Researcher: The target is a phage head completion protein from Mycolicibacterium.

Target sequence: MSFGNQTVTVVIVTGDDDVRDRYNNPQEVRTEVTITGCRFRPMTAKEKQELGDIATEPWKLTAPPVPGLLAARAIDEIRYKGTTYQIIGGVRPYTDFTEHVYKVTVVCERTIS

Starting minibinder: HRAERRRERARRINEEEDRELERFLRRARRSSDPEYRALAAETLEFLRKFYPRIYENISRRLQ

Structure prediction before any mutation:
Amino acid sequence: MSFGNQTVTVVIVTGDDDVRDRYNNPQEVRTEVTITGCRFRPMTAKEKQELGDIATEPWKLTAPPVPGLLAARAIDEIRYKGTTYQIIGGVRPYTDFTEHVYKVTVVCERTIS
Amino acid sequence: HRAERRRERARRINEEEDRELERFLRRARRSSDPEYRALAAETLEFLRKFYPRIYENISRRLQ
Repeated sequence: MSFGNQTVTVVIVTGDDDVRDRYNNPQEVRTEVTITGCRFRPMTAKEKQELGDIATEPWKLTAPPVPGLLAARAIDEIRYKGTTYQIIGGVRPYTDFTEHVYKVTVVCERTIS
Repeated sequence: HRAERRRERARRINEEEDRELERFLRRARRSSDPEYRALAAETLEFLRKFYPRIYENISRRLQ
């Protein structure tokens, strides 16, 4: 199912404890998962009010249920058109009449660099 | 302060997501729909590859 015409990237950030850089830190591994058929937008004032005092300008991703989003963690990121957003809200699955997950939403905020 | 509140919120969100993920996997693995069972299997494999400690914890609870 398609929720829009946008494509976003989920960035998975993991460490490899068996591999160390020259400063003896775990080597950080970044893996990108591209998701099509998404809608990605700033949250409305009503949505921000219902969300509570989490962020000043939160964004909402609505996407099909792919493994990378279903497993995404609060340390992972969303990248869209060169801008990075930090996941700050819960990854929320939605079920249809048959109790199958058909949609996932994610709340994030723009990372200021 | 702000950085401390952000870290605490992330922990709460991850704990909540772990519960939701386990609920999804428990139901989807037993689904009569083969495509939905495949989604569960692919999600477990993703966890095994990228989040092995979470994979081990959830797999134990799913037994």

Modeller: Every structure and binding outcome here is a computer prediction, not a measurement.

Researcher: Would the binder edits p.Phe50His and p.Tyr51Ile hurt its grip on the target?

Modeller: No, they are predicted to improve it, and this becomes the working design. At the end of binder helix 2, Phe50 lies against the target's Ile12, Thr14 and Thr31; histidine keeps to Thr31 and adds a hydrogen bond there. In the following loop, Ile51 gives up tyrosine's contacts with target Arg73 and Asp76 and covers Ile12 and Thr14. The pair may better match this partly polar, partly greasy patch.

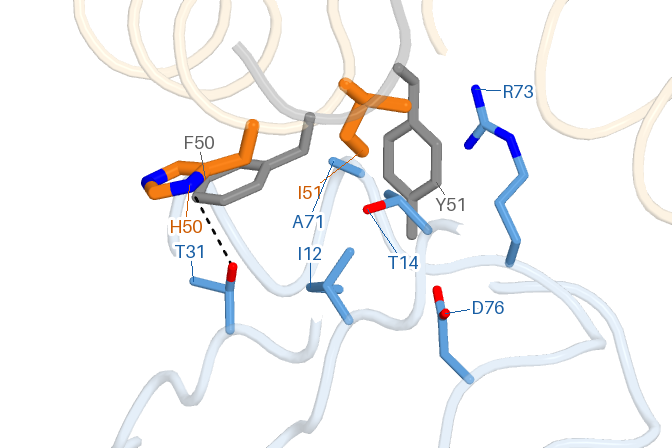
Binder edits p.Phe50His and p.Tyr51Ile near target Ile12, Thr14 and Thr31, with old side chains gray, new ones orange and target residues blue. Only one of the repeated predictions is pictured each time, with dashes for its possible hydrogen bonds; some don't hold up in repeat predictions, and the text doesn't count them.

Researcher: Do p.Arg6Glu, p.Leu21His, p.Ser31Leu and p.Arg53Lys confer improved recognition of the target?

Modeller: No, predicted recognition worsens sharply, with no reliable binding mode. In the working design, Ser31 hydrogen-bonds to target His100, which a leucine side chain cannot do, and Arg53 forms a salt bridge with target Asp16. Binder Leu21 and Arg6 make little contact. Any of the four edits could be responsible.

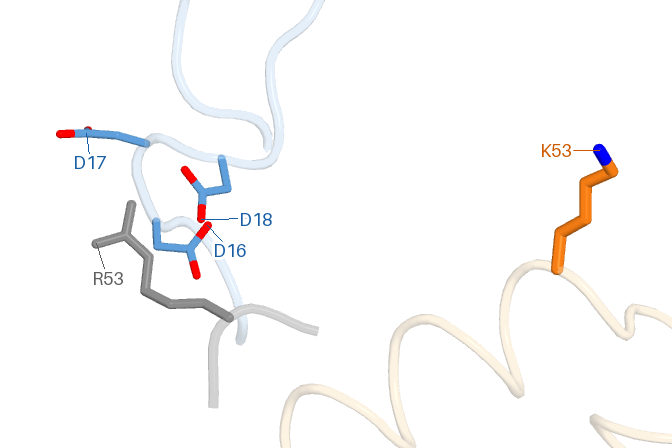
Binder edit p.Arg53Lys near target Asp16, with the variant laid onto the earlier design's pose.

Researcher: Is the variant with p.Glu17Asn and p.Ile54Ala an improvement over the working design?

Modeller: Yes, a predicted improvement, and both edits carry forward. In binder helix 1, Glu17 rests against target Val91. Asparagine also touches Gly90 and hydrogen-bonds to Val91's backbone, so a short, neutral amide may suit this exposed main chain. In binder helix 3, Ala54 loses most of isoleucine's contact with target Arg73.

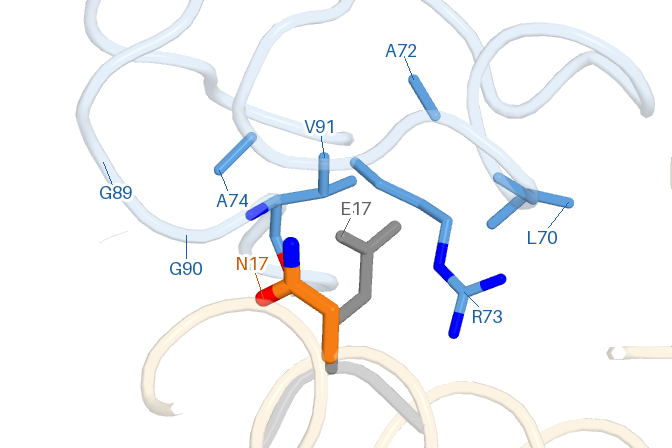
Binder edit p.Glu17Asn beside target Gly90 and Val91.

Researcher: Would p.Ala10Met, p.Ser31Gln, p.Tyr36Met and p.Ile51Phe loosen the binder's hold?

Modeller: Yes, predicted binding weakens greatly. Binder Met10 reaches target Ala74 and Ile75, Gln31 hydrogen-bonds to target Glu99, and Phe51 covers the same residues as isoleucine. But binder Met36 loses tyrosine's hydrogen bond to the backbone of target Val101, and contacts with target Leu70, Pro93 and Glu109 disappear elsewhere. Those losses may outweigh the gains.

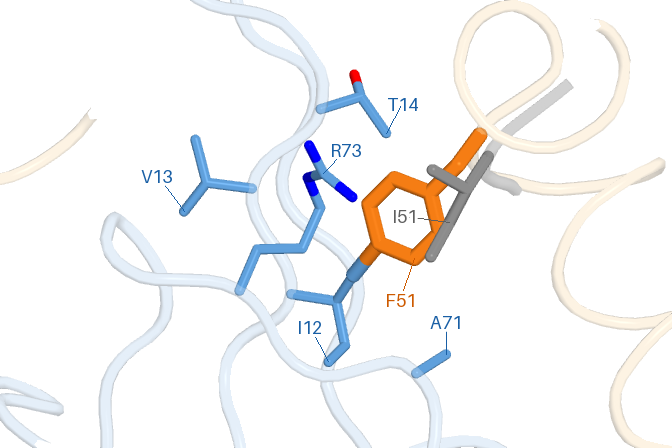
Binder edit p.Ile51Phe beside target Ile12 and Thr14.

Researcher: Does the binder recognize the target better with p.Ser31Thr, p.Leu39Tyr, p.Phe46Tyr and p.Ala54Gly?

Modeller: No, modelled recognition is far worse, and the complex has no dependable arrangement. In helix 2 of the working design, Leu39 sits against target Pro65, Pro67 and Leu70, and Phe46 against Ile12, Thr31, Val33, Gly68 and Ala71. Tyrosines could crowd these largely nonpolar sites or bury unpaired hydroxyls. The other two binder positions only graze the target, though glycine can destabilize a helix.

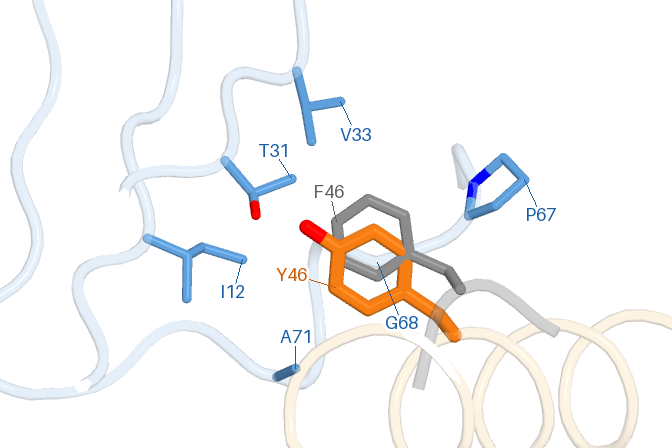
Binder edit p.Phe46Tyr near target Ile12, Val33, Gly68 and Ala71.

Researcher: Do p.Asn14Ala and p.Leu39Ala improve on the working design?

Modeller: No, the prediction is a large setback, with no credible placement on the target. Alanine cannot make the side-chain hydrogen bond available to binder Asn14, which bonds to target Ala74's backbone. It also has little of binder Leu39's reach toward target Pro65, Pro67 and Leu70. Either loss could matter.

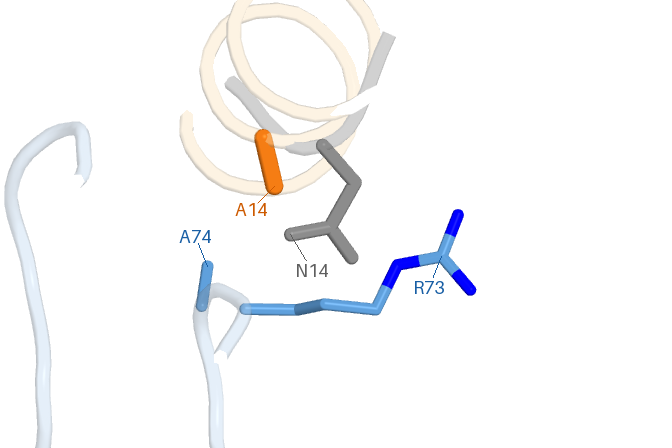
Binder edit p.Asn14Ala near target Arg73 and Ala74, with the variant laid onto the earlier design's pose.

Researcher: Would p.Arg6Glu, p.Glu20Lys, p.Asp33Asn and p.Phe46Arg hurt the binder's grip?

Modeller: Yes, binding is expected to weaken severely, and the binder finds no convincing position. Arginine puts a charge where binder Phe46 meets a mostly hydrophobic patch, a plausible cause. The edits also reverse the charge of binder Arg6, which pairs with target Glu109, and alter the residues touching target Pro93 and His100.

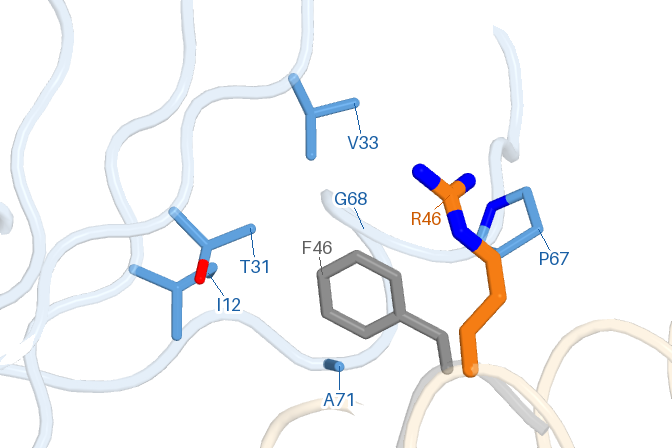
Binder edit p.Phe46Arg near target Ile12, Val33 and Ala71, with the variant laid onto the earlier design's pose.

Researcher: Do p.Asn17Tyr, p.Ser31Tyr, p.Leu39Phe and p.Phe46Val confer improved recognition?

Modeller: No, predicted recognition falls steeply. Binder Tyr17 lies against target Arg73, losing asparagine's hydrogen bond to Val91. Binder Val46 touches only target Pro67 and Gly68, leaving Ile12, Thr31 and Val33, probably because it is too short. Binder Phe39 adds target Val101, while Tyr31 hardly engages anything.

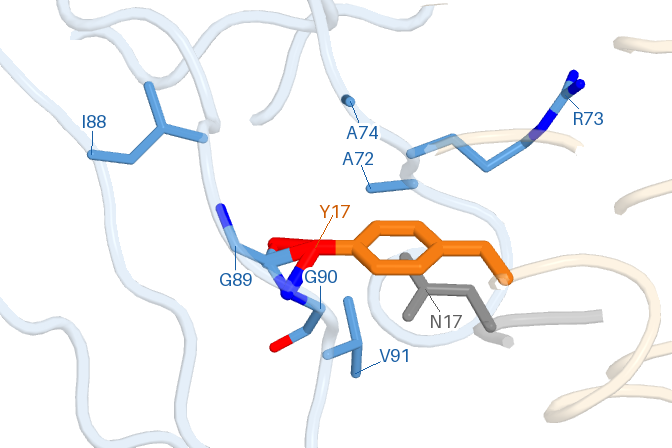
Binder edit p.Asn17Tyr near target Arg73, Gly90 and Val91.

Researcher: Is the variant carrying p.Asp18Glu, p.Leu21Tyr, p.Tyr36Ile and p.Phe46Tyr an advance on the working design?

Modeller: No, it is predicted to be far worse, and its docking is uncertain. The edits lengthen the binder's salt-bridge partner for target Arg73, enlarge the residue against target Leu70, and remove the hydroxyl that can bond to target Val101. Tyrosine at binder position 46 again accompanies a collapse, though again among other edits.

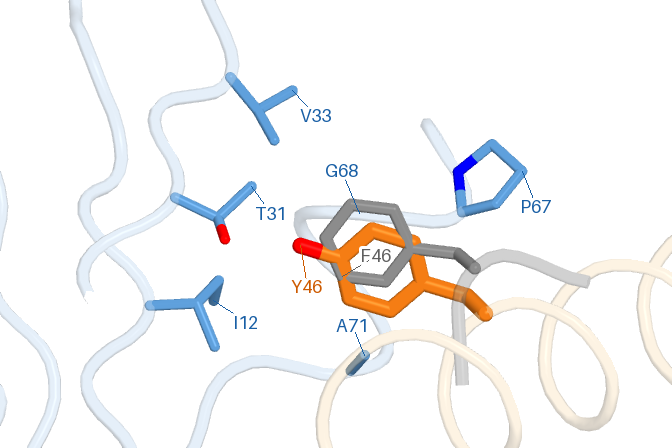
Binder edit p.Phe46Tyr near target Ile12, Thr31, Val33 and Ala71.

Researcher: Would p.Ile13Leu and p.Phe46His weaken the binder's hold?

Modeller: No, they are predicted to strengthen it, and both join the working design. In binder helix 1, Leu13 keeps isoleucine's contacts with target Ala74 and Gly89 and adds Ile87 and Gly90. Binder His46 covers less than phenylalanine, just target Ile12 and Pro67, but Leu21 and Leu47 now settle against target Ala71. Better packing along the helices may offset the smaller ring and the lost hydrogen bond to target Thr31.

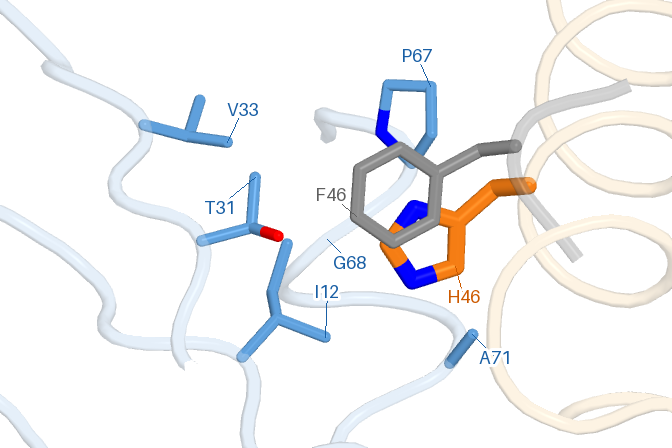
Binder edit p.Phe46His near target Ile12 and Pro67.

Researcher: Is recognition improved by p.Leu13Phe, p.Asn14Lys, p.Leu47Val and p.His50Gln?

Modeller: No, it worsens greatly in the prediction. Binder Lys14 has no lasting contact, whereas asparagine touches target Arg73 and bonds to Ala74's backbone; a long, positive side chain may sit poorly beside that arginine. Binder Val47 draws back from target Ala71, and Phe13 shifts toward target Ala72, Arg73 and Val91. Binder Gln50 preserves histidine's current hydrogen bond to target Thr14.

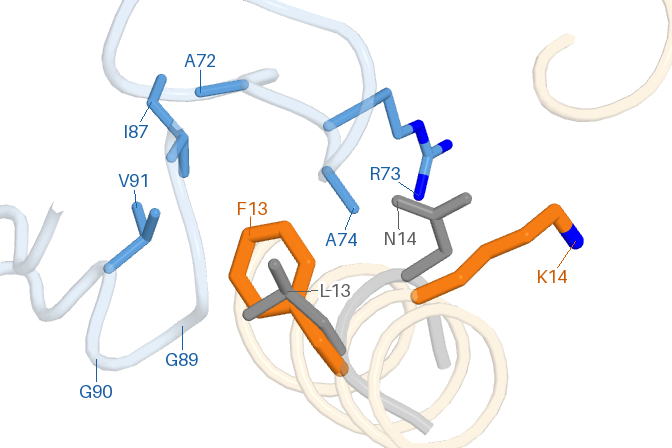
Binder edits p.Leu13Phe and p.Asn14Lys near target Arg73, Ala74 and Gly89.

Researcher: Do p.Glu20Ala, p.Glu42Val and p.Thr43Leu make a better binder than the working design?

Modeller: No, the modelled result is much worse, with no trustworthy complex. Binder Thr43 rests on target Pro67, where leucine may be too long, and Glu42 only brushes that proline. Alanine also shortens binder Glu20, which touches target Pro93. The three effects cannot be separated.

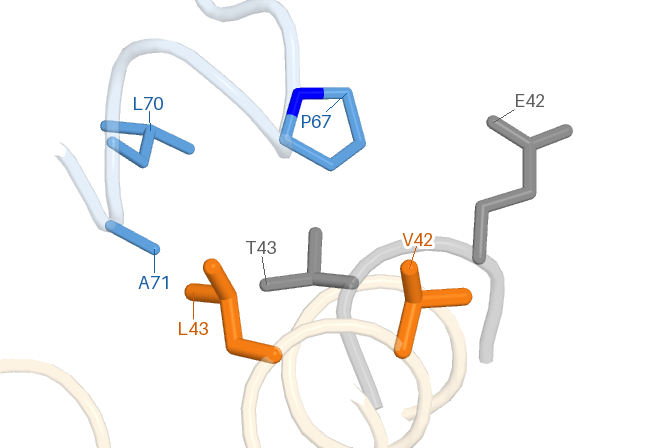
Binder edits p.Glu42Val and p.Thr43Leu near target Pro67 and Leu70.

Researcher: Would p.Arg27Glu and p.Glu42Ile hurt the binder's grip?

Modeller: Yes, predicted binding drops drastically, leaving no well-defined binding mode. Binder Arg27 forms a salt bridge with target Glu99, so glutamate could turn attraction into repulsion. Binder position 42 scarcely meets target Pro67, but this is another setback with a beta-branched residue there, so isoleucine may contribute.

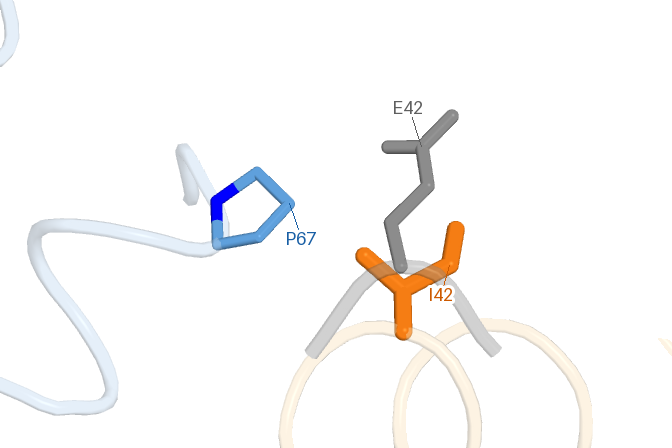
Binder edit p.Glu42Ile beside target Pro67.

Researcher: Do p.Arg6Lys and p.Leu39Met confer improved recognition?

Modeller: No, computed recognition is far poorer. Binder position 6 has no stable contact before or after, which points toward position 39. Methionine keeps target Pro65 and Leu70 but loses Pro67, and binder Thr43 and Leu21 also lose their contacts with that patch. Leucine's shape seems to matter beyond its hydrophobicity.

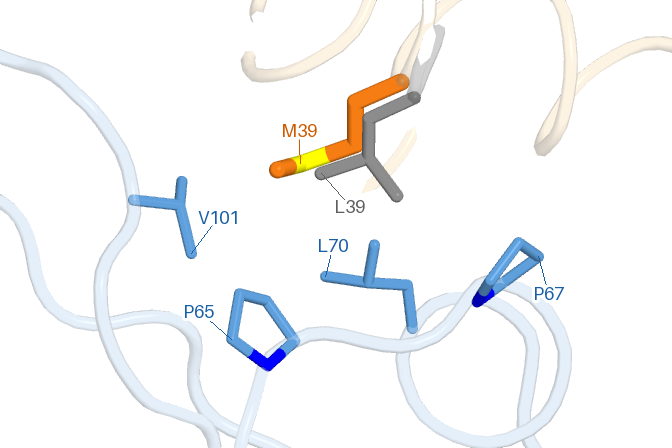
Binder edit p.Leu39Met near target Pro65, Pro67 and Leu70.

Researcher: Is the variant with p.Leu13Lys, p.Phe24Leu, p.Glu35Asp and p.His46Phe an improvement over the working design?

Modeller: Yes, a predicted improvement, and all four carry forward. The restored binder Phe46 covers target Ile12, Val33, Gly68 and Ala71. Binder Leu24 trades target Leu70 for Pro93 while keeping Val101, Lys13 retains only target Ala74 and Gly89, and Asp35 stays off the interface. The binder also shifts, bringing its Ala10 and Asn14 onto target Ile75 while its Asn17 leaves Val91. The gain may reflect this overall reseating.

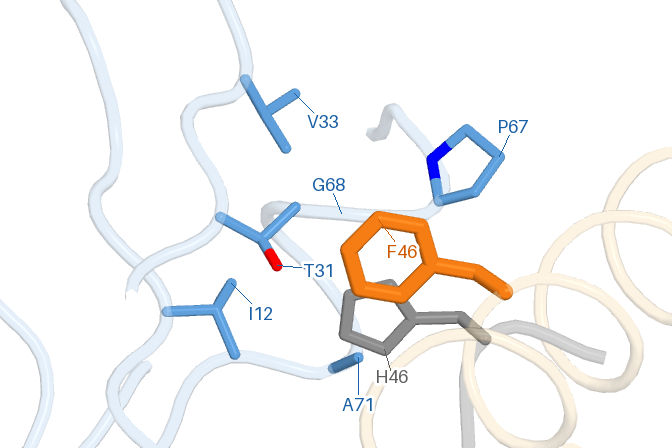
Binder edit p.His46Phe near target Ile12, Val33, Gly68 and Ala71.

Researcher: Would p.Arg7Lys and p.Glu42Leu loosen the binder's hold?

Modeller: No, predicted binding holds about steady, and the working design stays as it is. Binder position 7 keeps its charge and has no persistent contact either way. Binder Leu42 touches target Pro67 less than glutamate does, so that contact appears dispensable. Leucine favors helices more than valine or isoleucine does, which might explain why it is tolerated.

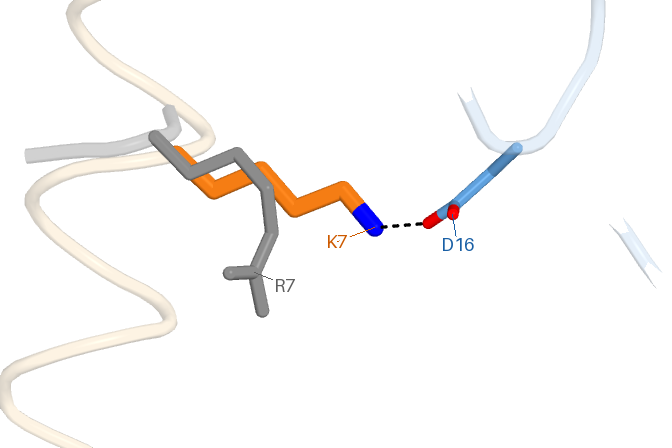
Binder edit p.Arg7Lys near target Asp16.

Researcher: Does the binder recognize the target better with p.Asn14Ser, p.Ala28Met and p.Thr43Val?

Modeller: Yes, predicted recognition improves, and this becomes the working design. Binder Ser14 keeps asparagine's hydrogen bonds to the backbone of target Ala74 and Ile75 with less bulk. Binder Val43 swaps threonine's hydroxyl for a methyl and touches target Leu70 as well as Pro67, plausibly a better match for that nonpolar surface. Binder Met28 makes no regular contact.

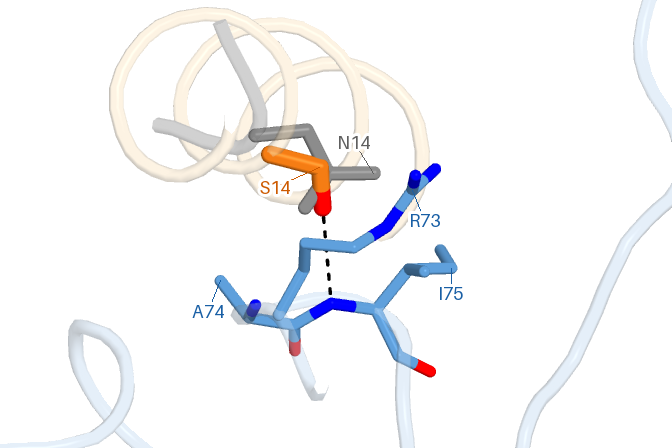
Binder edit p.Asn14Ser beside target Arg73, Ala74 and Ile75.

Researcher: Do p.Arg7Asn and p.Arg11Glu improve on the working design?

Modeller: No, they are a predicted step backward. Binder Arg7 now forms a salt bridge with target Glu28, which asparagine loses. Binder Arg11 only skims target Ile75, and glutamate makes no steady contact. Removing positive charge near this acidic part of the target is a likely cost.

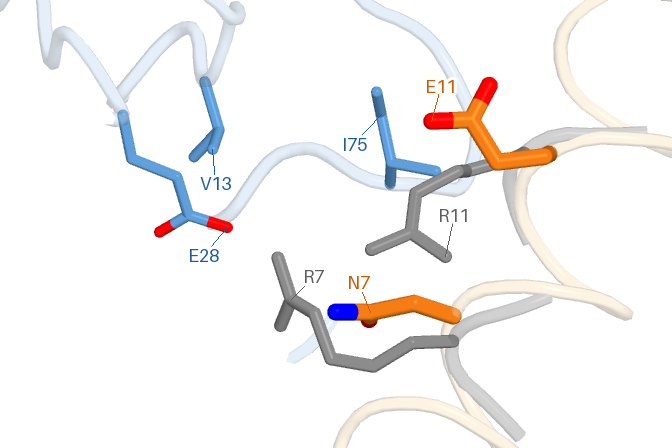
Binder edits p.Arg7Asn and p.Arg11Glu near target Glu28 and Ile75.

Researcher: Would p.Arg7Met, p.Ala10Val, p.Ser31Arg and p.Leu39Ile hurt the binder's grip?

Modeller: Yes, predicted binding weakens greatly, and the binder moves. Its Met7 trades the salt bridge for packing around target Pro26 to Glu28, and its Val10 leaves target Ile75 for Thr14 and Glu28. Binder Arg31 loses serine's hydrogen bond to target His100, and Ile39 leaves target Pro67 and Leu70 for Val101. Binder Asp33 also ends up near the like-charged target Glu99. Several anchors seem to slip together.

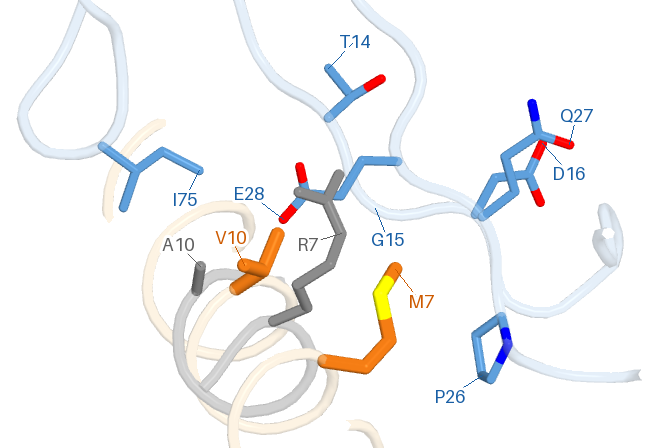
Binder edits p.Arg7Met and p.Ala10Val near target Thr14, Glu28 and Ile75, with the old binder laid onto the new pose.

Researcher: Which design is best overall?

Modeller: The working design that gains p.Asn14Ser, p.Ala28Met and p.Thr43Val. It is predicted to bind far better than the start, with a confidently modelled interface.

Final sequence: HRAERRRERARRKSEENDRELERLLRRMRRSSDPDYRALAAEVLEFLRKHIPRAYENISRRLQ

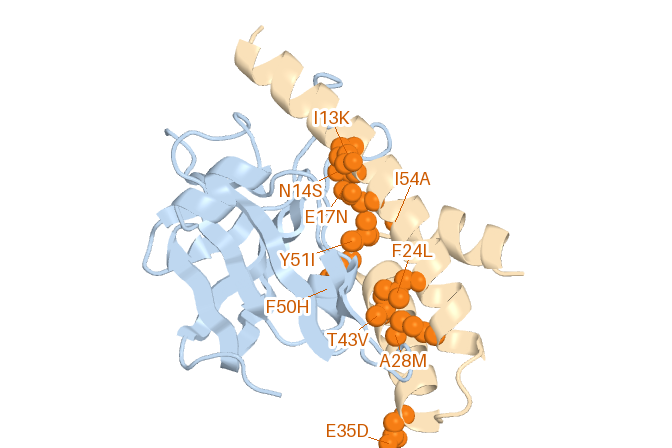
The whole final complex, with the target pale blue, the binder pale orange and side chains that differ from the start as orange spheres.

Researcher: What does this target want from a binder?

Modeller: The predictions favor closely fitted nonpolar side chains on binder helix 2: Leu39 and Val43 against target Pro67 and Leu70, and Phe46 over target Ile12, Val33, Gly68 and Ala71, where histidine is also tolerated. Beyond them, binder His50 meets target Thr31, and Ile51 covers target Ile12 and Thr14.

On helix 1, they favor small polar residues, Ser14 and Asn17, bonding to the target backbone at Ala74, Ile75 and Gly89. Binder Asp18 pairs with target Arg73, and Arg7 with target Glu28. Binder Leu21 and Leu24 pack against target Ala71, Pro93 and Val101, while Ser31 and Tyr36 hydrogen-bond to target His100 and Val101's backbone.

In the binder, the predictions argue against replacing Leu39 or Ser31, putting tyrosine, arginine or valine at 46, placing alanine or lysine at 14, and reversing charges that face the target's glutamates. Because the edits all come in groups, each single-position preference remains an inference.